Interviewer: What surface of the target does this binder cover?

Designer: A patch of loops, rich in aromatic and acidic side chains, on an Archaeoglobi DUF4350 domain-containing protein. The binder is a nanobody that reaches it with all three CDR loops. Every structure and outcome here is computed, with no assay behind it.

Interviewer: The target sequence is: MRVGWDATHGEFIADDYYYFSKLRNFVDAEIDCVYSFYKLEDYDVIVFNYPEVRFKLREISRIKSWLRKGKTVVFASYYNNLDNVTEIINSVLKKLGVEVRISSDVIVDEEKNDGDRMHPLAKYGDRVVVMPCSSSVVGGEAFVEGFSSAECNNGSKCFAAYEEFGKGKVIVLGTCVFWDNYSIEKYDNRVLANDILSGKI

The starting nanobody, numbered sequentially rather than by an antibody scheme, is: QVQLQESGGGLVQAGGSLRLSCAASGTTSNIFFMGWYRQAPGKERELVAGITRRGSAFYADSVKSRFTISRDNAKNTVYLQMNSLKPEDTAVYYCAADSTMVERYDYWGQGTQVTVSS

Co-folded model of the target and the binder:
Amino acid sequence: MRVGWDATHGEFIADDYYYFSKLRNFVDAEIDCVYSFYKLEDYDVIVFNYPEVRFKLREISRIKSWLRKGKTVVFASYYNNLDNVTEIINSVLKKLGVEVRISSDVIVDEEKNDGDRMHPLAKYGDRVVVMPCSSSVVGGEAFVEGFSSAECNNGSKCFAAYEEFGKGKVIVLGTCVFWDNYSIEKYDNRVLANDILSGKI
Amino acid sequence: QVQLQESGGGLVQAGGSLRLSCAASGTTSNIFFMGWYRQAPGKERELVAGITRRGSAFYADSVKSRFTISRDNAKNTVYLQMNSLKPEDTAVYYCAADSTMVERYDYWGQGTQVTVSS
């Protein structure tokens, strides 16, 4: 399994020493940072981690083609549409014709958290993860969900969902920091990250 | 290993303006949030304004429309333009920086006094 980590839309990259450099130590997949958009087609899983630059229409067309060929495409966002990341991802999702969206909000939990209400614990199957600073995800097939004590203004307690597109799938994450250097070793976050990047979702 | 140095505080009459500056030095390339907190005597430290490295700004309701935060990444400096100052804005203003993206605000300046007289 080869992961193409996009570096062409202002993203945080997997080689970022300070924020994301630990992730590759905890996953089975080979992660490459990709500095030419069309080279992403050489990869099985394609990651857009915190995209701050709008996608061109021809890039979105290419993503559609990759999905039809059975690739997995991952979008990781952040809370409250900071740096316009949520709007940028939603614009791509809309043009892809999928229903899954990210809300411009934050899921909090006063009871089940990692020392801060903005760092809710969440369920991934029988496992527990922490999903800090996350928008809610609406639509698609949820695979990371909050505990009953989680709260969000729109009522969604979904931190992550996928939606099938042709032979492939789109994975949408309400936060990019669950697999950052701060969070990756907490709870079962490394299992969730490995499953996403291994195409097991 | 980030050091924060505030400047621009002082005494100003109500309705006046001040501009605070905060210069960051050290390993500053990975600062994600910079912002301002304030603390009046006998009160808890409260958020005033924050800004991401790309310029996404957020404000406390009490200062919205009167204060503007901005950031010069080339100088590693954040600014707080404070207009229409009220006596209630009197406080020590602290610069803060967060390198974690989980809003822990790892680094703090020493503070600068702002006094608004009636």
């Amino acid at each position: 399994m080869r992961v193409g980590w996009d570096a062409t839309h202002g993203e945080f990259i997997a080689d970022d020493y300070y924020y994301f450099s630990k992730l590759r130590n905890f996953v089975d997949a080979e992660i490459d940072c990709v500095y030419s958009f069309y080279k992403l087609e050489d990869y099985d899983v394609i990651v857009f981690n915190y995209p701050e630059v709008r996608f061109k229409l021809r890039e979105i067309s290419r993503i559609k083609s990759w999905l039809r060929k059975g690739k997995t495409v991952v979008f990781a966002s952040y809370y409250n549409n900071l740096d316009n990341v949520t709007e940028i991802i939603n614009s791509v999702l809309k043009k892809l014709g999928v229903e899954v969206r990210i809300s411009s909000d934050v899921i909090v939990d006063e009871e089940k958290n990692d020392g801060d209400r903005m760092h809710p614990l969440a369920k991934y199957g029988d496992r527990v993860v922490v999903m800090p600073c996350s928008s809610s995800v609406v639509g698609g097939e949820a695979f990371v969900e909050g505990f009953s004590s989680a709260e969000c203004n729109n009522g969604s307690k979904c931190f992550a969902a996928y939606e099938e597109f042709g032979k492939g799938k789109v994975i949408v994450l309400g936060t990019c920091v669950f697999w950052d250097n701060y969070s990756i070793e907490k709870y079962d976050n490394r299992v969730l990250a490995n499953d996403i990047l291994s195409g097991k979702i | 290993q980030v050091q924060l140095q505030e400047s621009g505080g002082g005494l100003v009459q109500a309705g006046g303006s001040l501009r605070l500056s905060c210069a960051a030095s050290g390993t500053t390339s990975n600062i994600f949030f910079m912002g301002w907190y304030r603390q009046a005597p006998g009160k808890e430290r409260e958020l005033v304004a924050g800004i991401t490295r790309r310029g996404s700004a957020f404000y406390a309701d009490s200062v919205k429309s009167r204060f503007t935060i901005s950031r010069d990444n080339a100088k590693n400096t954040v600014y707080l333009q404070m207009n229409s100052l009220k006596p209630e804005d009197t406080a020590v203003y602290y610069c803060a920086a967060d390198s974690t993206m989980v809003e822990r605000y790892d680094y703090w300046g020493q503070g600068t006094q702002v006094t608004v007289s009636s």

Each design is compared with the template, the best so far. Does S56Y improve the predicted affinity?

Designer: No, it drops sharply. The binder's Ser56, in CDR2, rests against the target's Asp83 and hydrogen-bonds to its backbone. Tyrosine gives no reliable binding pose, perhaps because its ring cannot fit so close to that backbone.

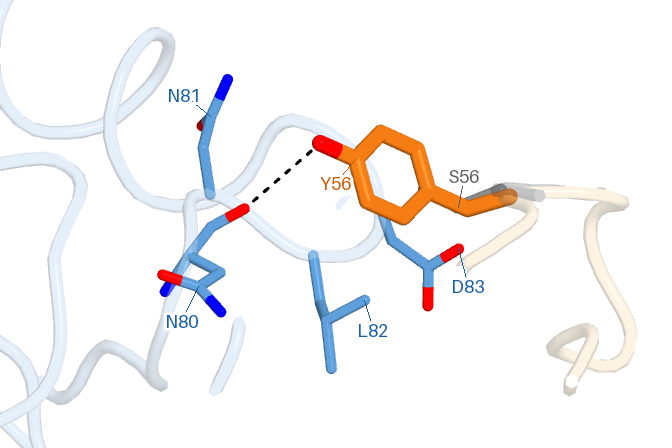
S56Y near the target's Leu82 and Asp83, with the old side chain gray, the new one orange and target residues blue. In every panel, a dashed line is a polar contact in that particular model; the discussion ignores those that don't recur across predictions.

Interviewer: What is the expected outcome of S56D?

Designer: Likely much impaired, again without a dependable pose. Aspartate is fairly small, but it lacks serine's hydrogen-bond donor and would bring negative charge up to the target's Asp83.

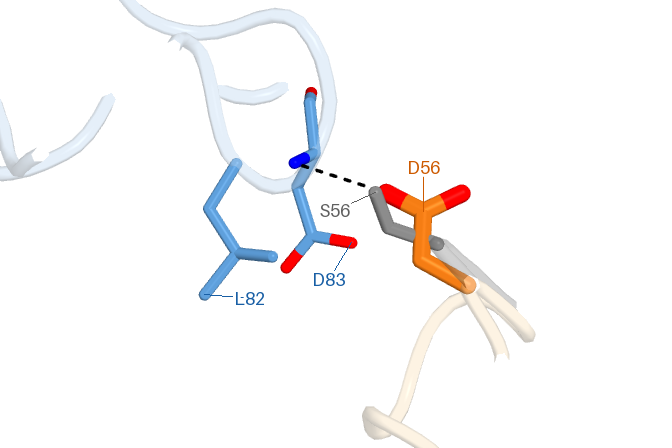
S56D with the target's Leu82 and Asp83.

Interviewer: Do R54N and R104F together leave binding better or worse?

Designer: Far worse, as predicted, with no convincing pose. The binder's Arg54, in CDR2, forms a salt bridge with the target's Glu52, while Arg104, in CDR3, hydrogen-bonds to the target's Tyr182. Neither replacement can keep that interaction, and either loss could matter.

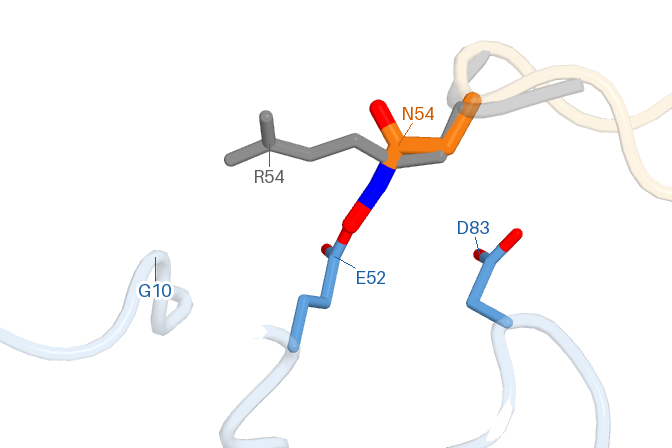
R54N with the target's Glu52 and Asp83.

Interviewer: Would swapping in R53N and R54Q improve our hit?

Designer: No, it is a large predicted setback, and the pose is uncertain. The binder's Arg53 lies against the target's Phe12, and Arg54 again gives up its salt bridge. I suspect this acidic patch favors a positive charge, but Arg54 never changes alone.

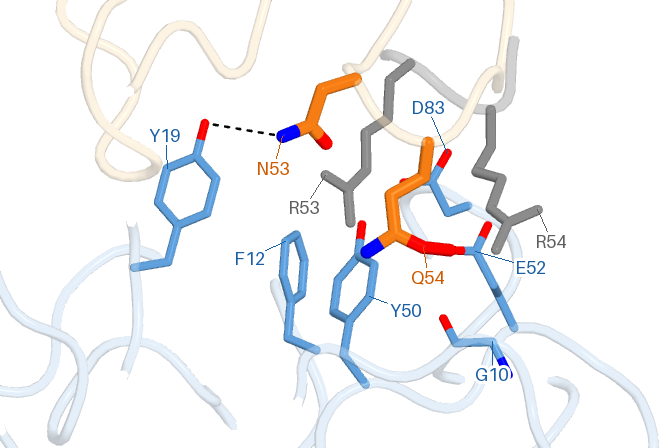
R53N and R54Q with the target's Phe12, Glu52 and Asp83.

Interviewer: Does predicted affinity rise with F33P and F58L?

Designer: No, it drops. The binder's Phe33, in CDR1, sits against the target's Tyr78 and Leu82, whereas proline only grazes Tyr19. Neighboring Phe32 also loses the target's Phe12 and Tyr78. In CDR2, Phe58 brushes the target's Leu82, and leucine makes no lasting contact. Proline may distort CDR1, though this pair cannot separate the causes.

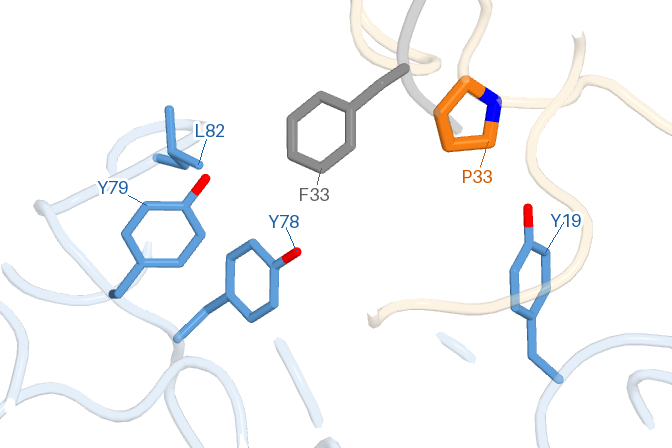
F33P with the target's Tyr19, Tyr78 and Leu82.

Interviewer: How is T100I expected to compare with the template?

Designer: Likely far weaker. The binder's Thr100, in CDR3, only skims the target's Tyr19, yet isoleucine leaves no trustworthy pose. That light contact doesn't explain so large an effect.

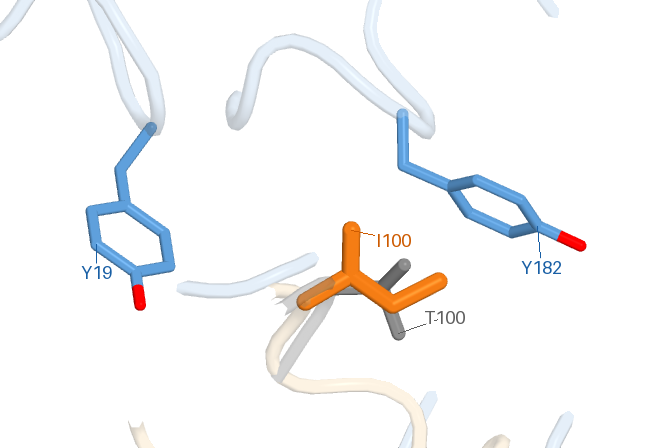
T100I with the target's Tyr19 and Tyr182.

Interviewer: Is binding better or worse with T52L and T100N?

Designer: Much worse in the prediction, with no settled pose. The binder's Thr52, in CDR2, hydrogen-bonds to the target's Asp83, which leucine's side chain cannot do. Thr100 is also replaced, so the blame is unclear.

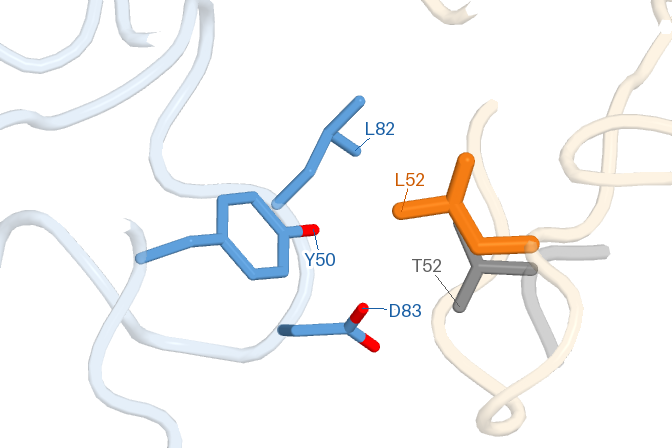
T52L with the target's Tyr50, Leu82 and Asp83.

Interviewer: Would I31T with S56A give us a better hit?

Designer: No, a predicted setback. The binder's position 31, in CDR1, grazes the target's Tyr19 either way. Ala56 loses the hydrogen bond to the target's Asp83, and CDR3 gives up contacts with His119, Pro132 and Val177. The missing hydroxyl is a plausible cause, but it isn't isolated.

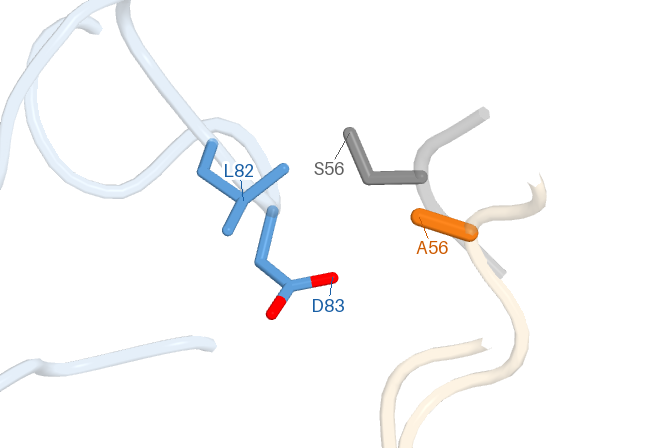
S56A with the target's Leu82 and Asp83.

Interviewer: Do F32L and M101W improve the modelled affinity?

Designer: No, it falls steeply, and no credible pose emerges. The binder's Phe32 and Met101 both press against the target's Phe12, Tyr50 and Tyr78, with Met101 also reaching Tyr19 and Val177. Leucine may underfill this aromatic cluster, or rigid tryptophan may crowd a space that flexible methionine fits.

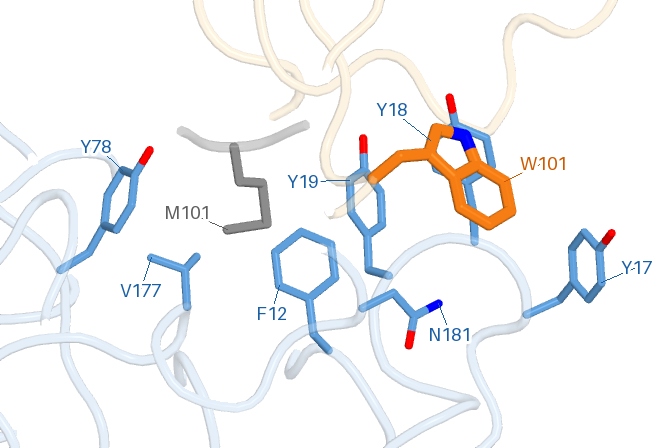
M101W laid onto the earlier design's pose, with the target's Phe12, Tyr19, Tyr78 and Val177.

Interviewer: What is the forecast for S56I?

Designer: Likely heavily impaired, with no reliable pose. Isoleucine adds branched bulk and cannot make the hydrogen bond to the target's Asp83. Taken together, the replacements suggest this position needs both small size and a hydroxyl.

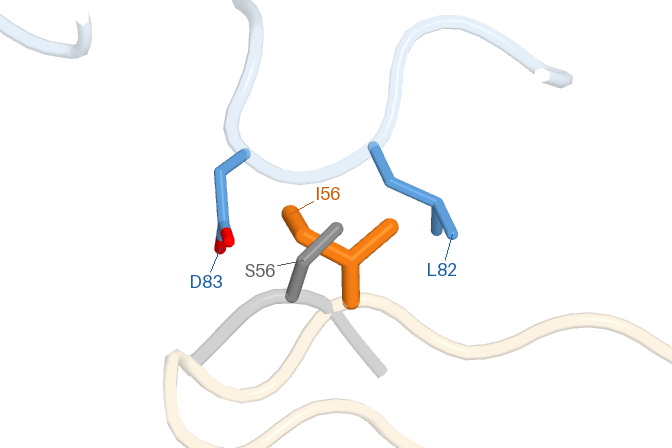
S56I with the target's Leu82 and Asp83.

Interviewer: Does Y107F leave binding better or worse?

Designer: Neither; predicted binding looks about equal. The binder's position 107, in CDR3, has no persistent target contact with either ring, so its hydroxyl seems dispensable. Some contacts shift elsewhere, but the starting design remains the template.

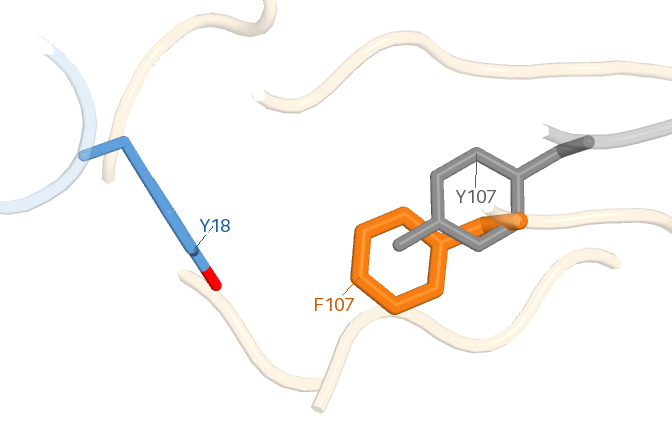
Y107F with the target's Tyr18.

Interviewer: Would swapping the template for V102Q improve our hit?

Designer: Yes, a predicted improvement, and it becomes the template. The binder's Val102, in CDR3, lies against the target's His119, Pro132, Val177 and Tyr182. Glutamine keeps the backbone hydrogen bond to His119 and the packing on Pro132 and Val177. It adds hydrogen bonds to Asp180, Ser183 and the backbone of Val177, so its amide probably satisfies polar groups that valine cannot. Meanwhile the binder's Thr100 settles against the target's Tyr182, and Arg104 leaves that ring and comes near the similarly charged Lys186.

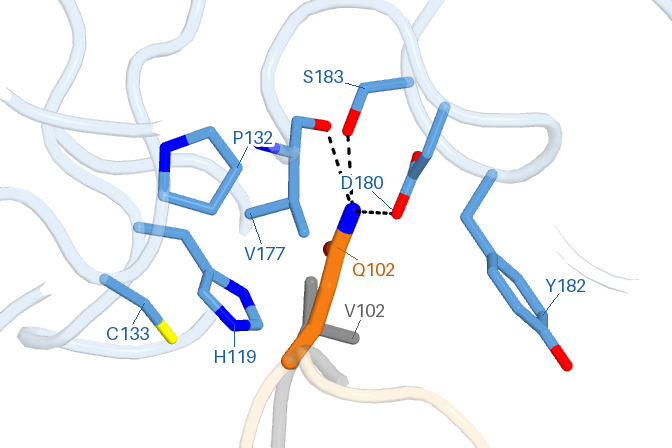
V102Q with the target's His119, Val177, Asp180 and Ser183.

Interviewer: Does T100R raise the predicted affinity?

Designer: No, it drops a long way. Arginine lies against the target's Tyr182 just as threonine does, so the contacts offer no explanation. Every replacement tried here is larger than threonine, and size or loop shape may matter.

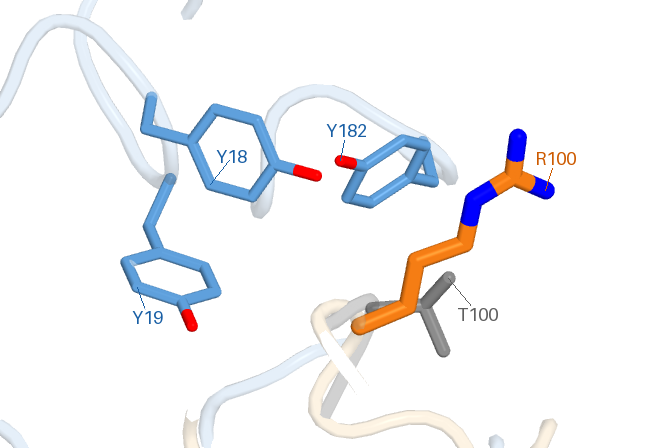
T100R with the target's Tyr18, Tyr19 and Tyr182.

Interviewer: What is expected of F58L on its own?

Designer: Likely improved, and it joins the template. The binder's Phe58 only brushes the target's Tyr79 and Leu82, while leucine nestles against both, perhaps fitting better than a flat ring. This points toward proline as the earlier pair's problem, although the template has since changed.

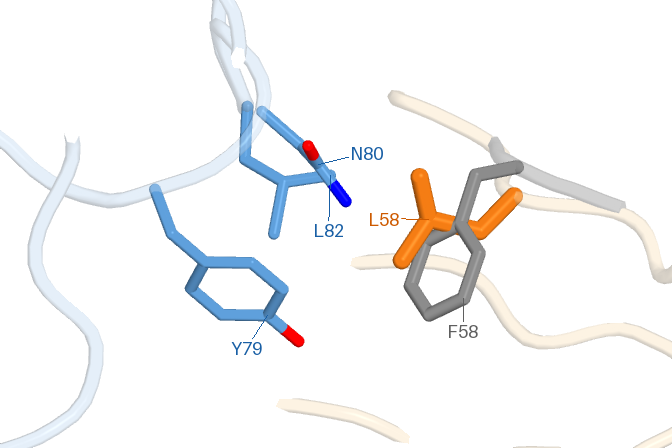
F58L with the target's Tyr79, Asn80 and Leu82.

Interviewer: Do S99T and E103A leave binding better or worse?

Designer: Better, by prediction, and both CDR3 changes carry forward. The binder's Thr99 keeps serine's hydrogen bonds to the target's Tyr18 and Tyr19, though not its packing on Tyr18. Glu103 hydrogen-bonds to the target's Tyr79 and packs against it, Met118 and Cys133; alanine only grazes these and Asp116. Fewer contacts don't explain a gain. Removing negative charge near Asp116 might help, or threonine might steady the loop, but neither change is tested alone.

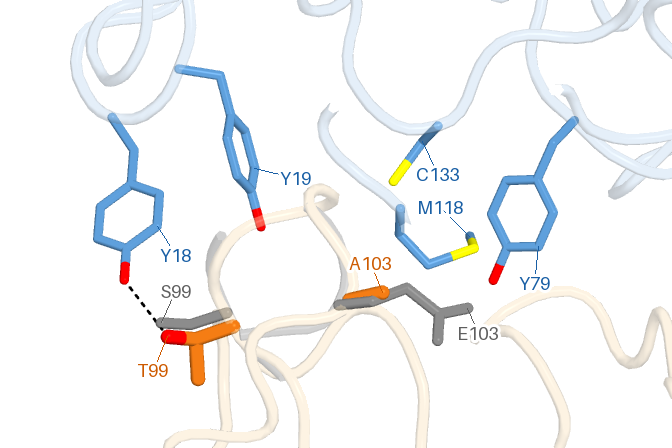
S99T and E103A with the target's Tyr18, Tyr19, Tyr79 and Met118.

Interviewer: Would moving to R53K improve our hit?

Designer: No, it is predicted to be a lateral change, so the template stays. The binder's Arg53 by now only skims the target's Phe12. Lysine loses that touch but keeps the charge, so little seems to be at stake.

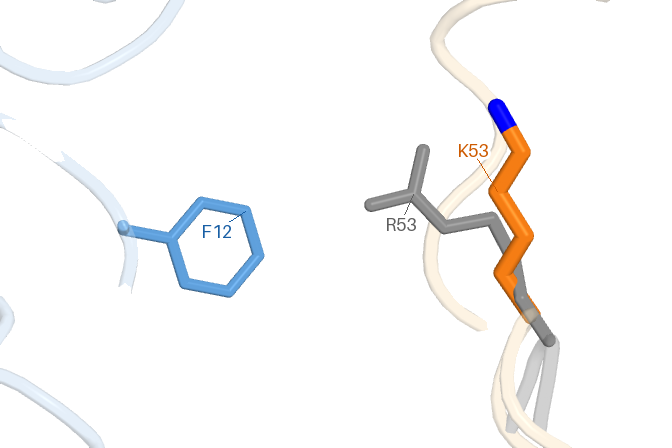
R53K with the target's Phe12.

Interviewer: Which design is best overall?

Designer: The one carrying F58L, S99T, V102Q and E103A, predicted to bind far better than the start, with a confidently modelled interface: QVQLQESGGGLVQAGGSLRLSCAASGTTSNIFFMGWYRQAPGKERELVAGITRRGSALYADSVKSRFTISRDNAKNTVYLQMNSLKPEDTAVYYCAADTTMQARYDYWGQGTQVTVSS

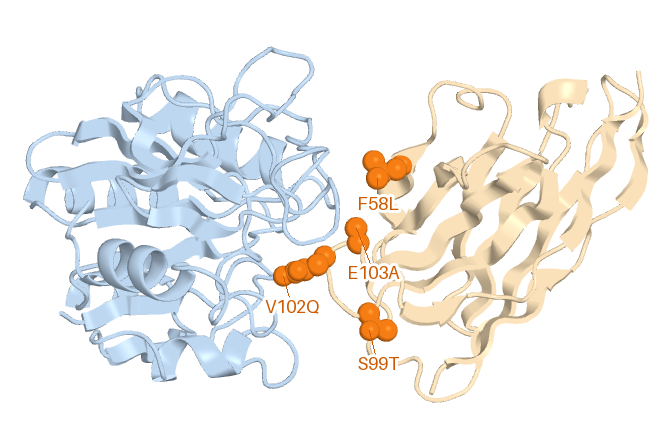
The final complex, with the target pale blue, the binder pale orange and side chains that differ from the start as orange spheres.

Interviewer: What does this target want from a binder?

Designer: The predictions favor hydrophobic packing with well-placed polar groups around it. The binder's Phe32 and Met101 fill the aromatic cluster around the target's Phe12, Tyr50 and Tyr78, while Phe33 and Leu58 cover Leu82. Small hydroxyl side chains at binder positions 52 and 56 meet the target's Asp83, and Arg54 pairs with Glu52. In CDR3, they favor glutamine at 102 to reach the target's Asp180 and Ser183, threonine at 100, and Thr99 together with Ala103.

They disfavor bulk or negative charge at binder position 56 and larger side chains at 100. Less certainly, because these changes come in pairs, they warn against proline at 33, leucine at 32 or 52, tryptophan at 101 and losing the charge at 54.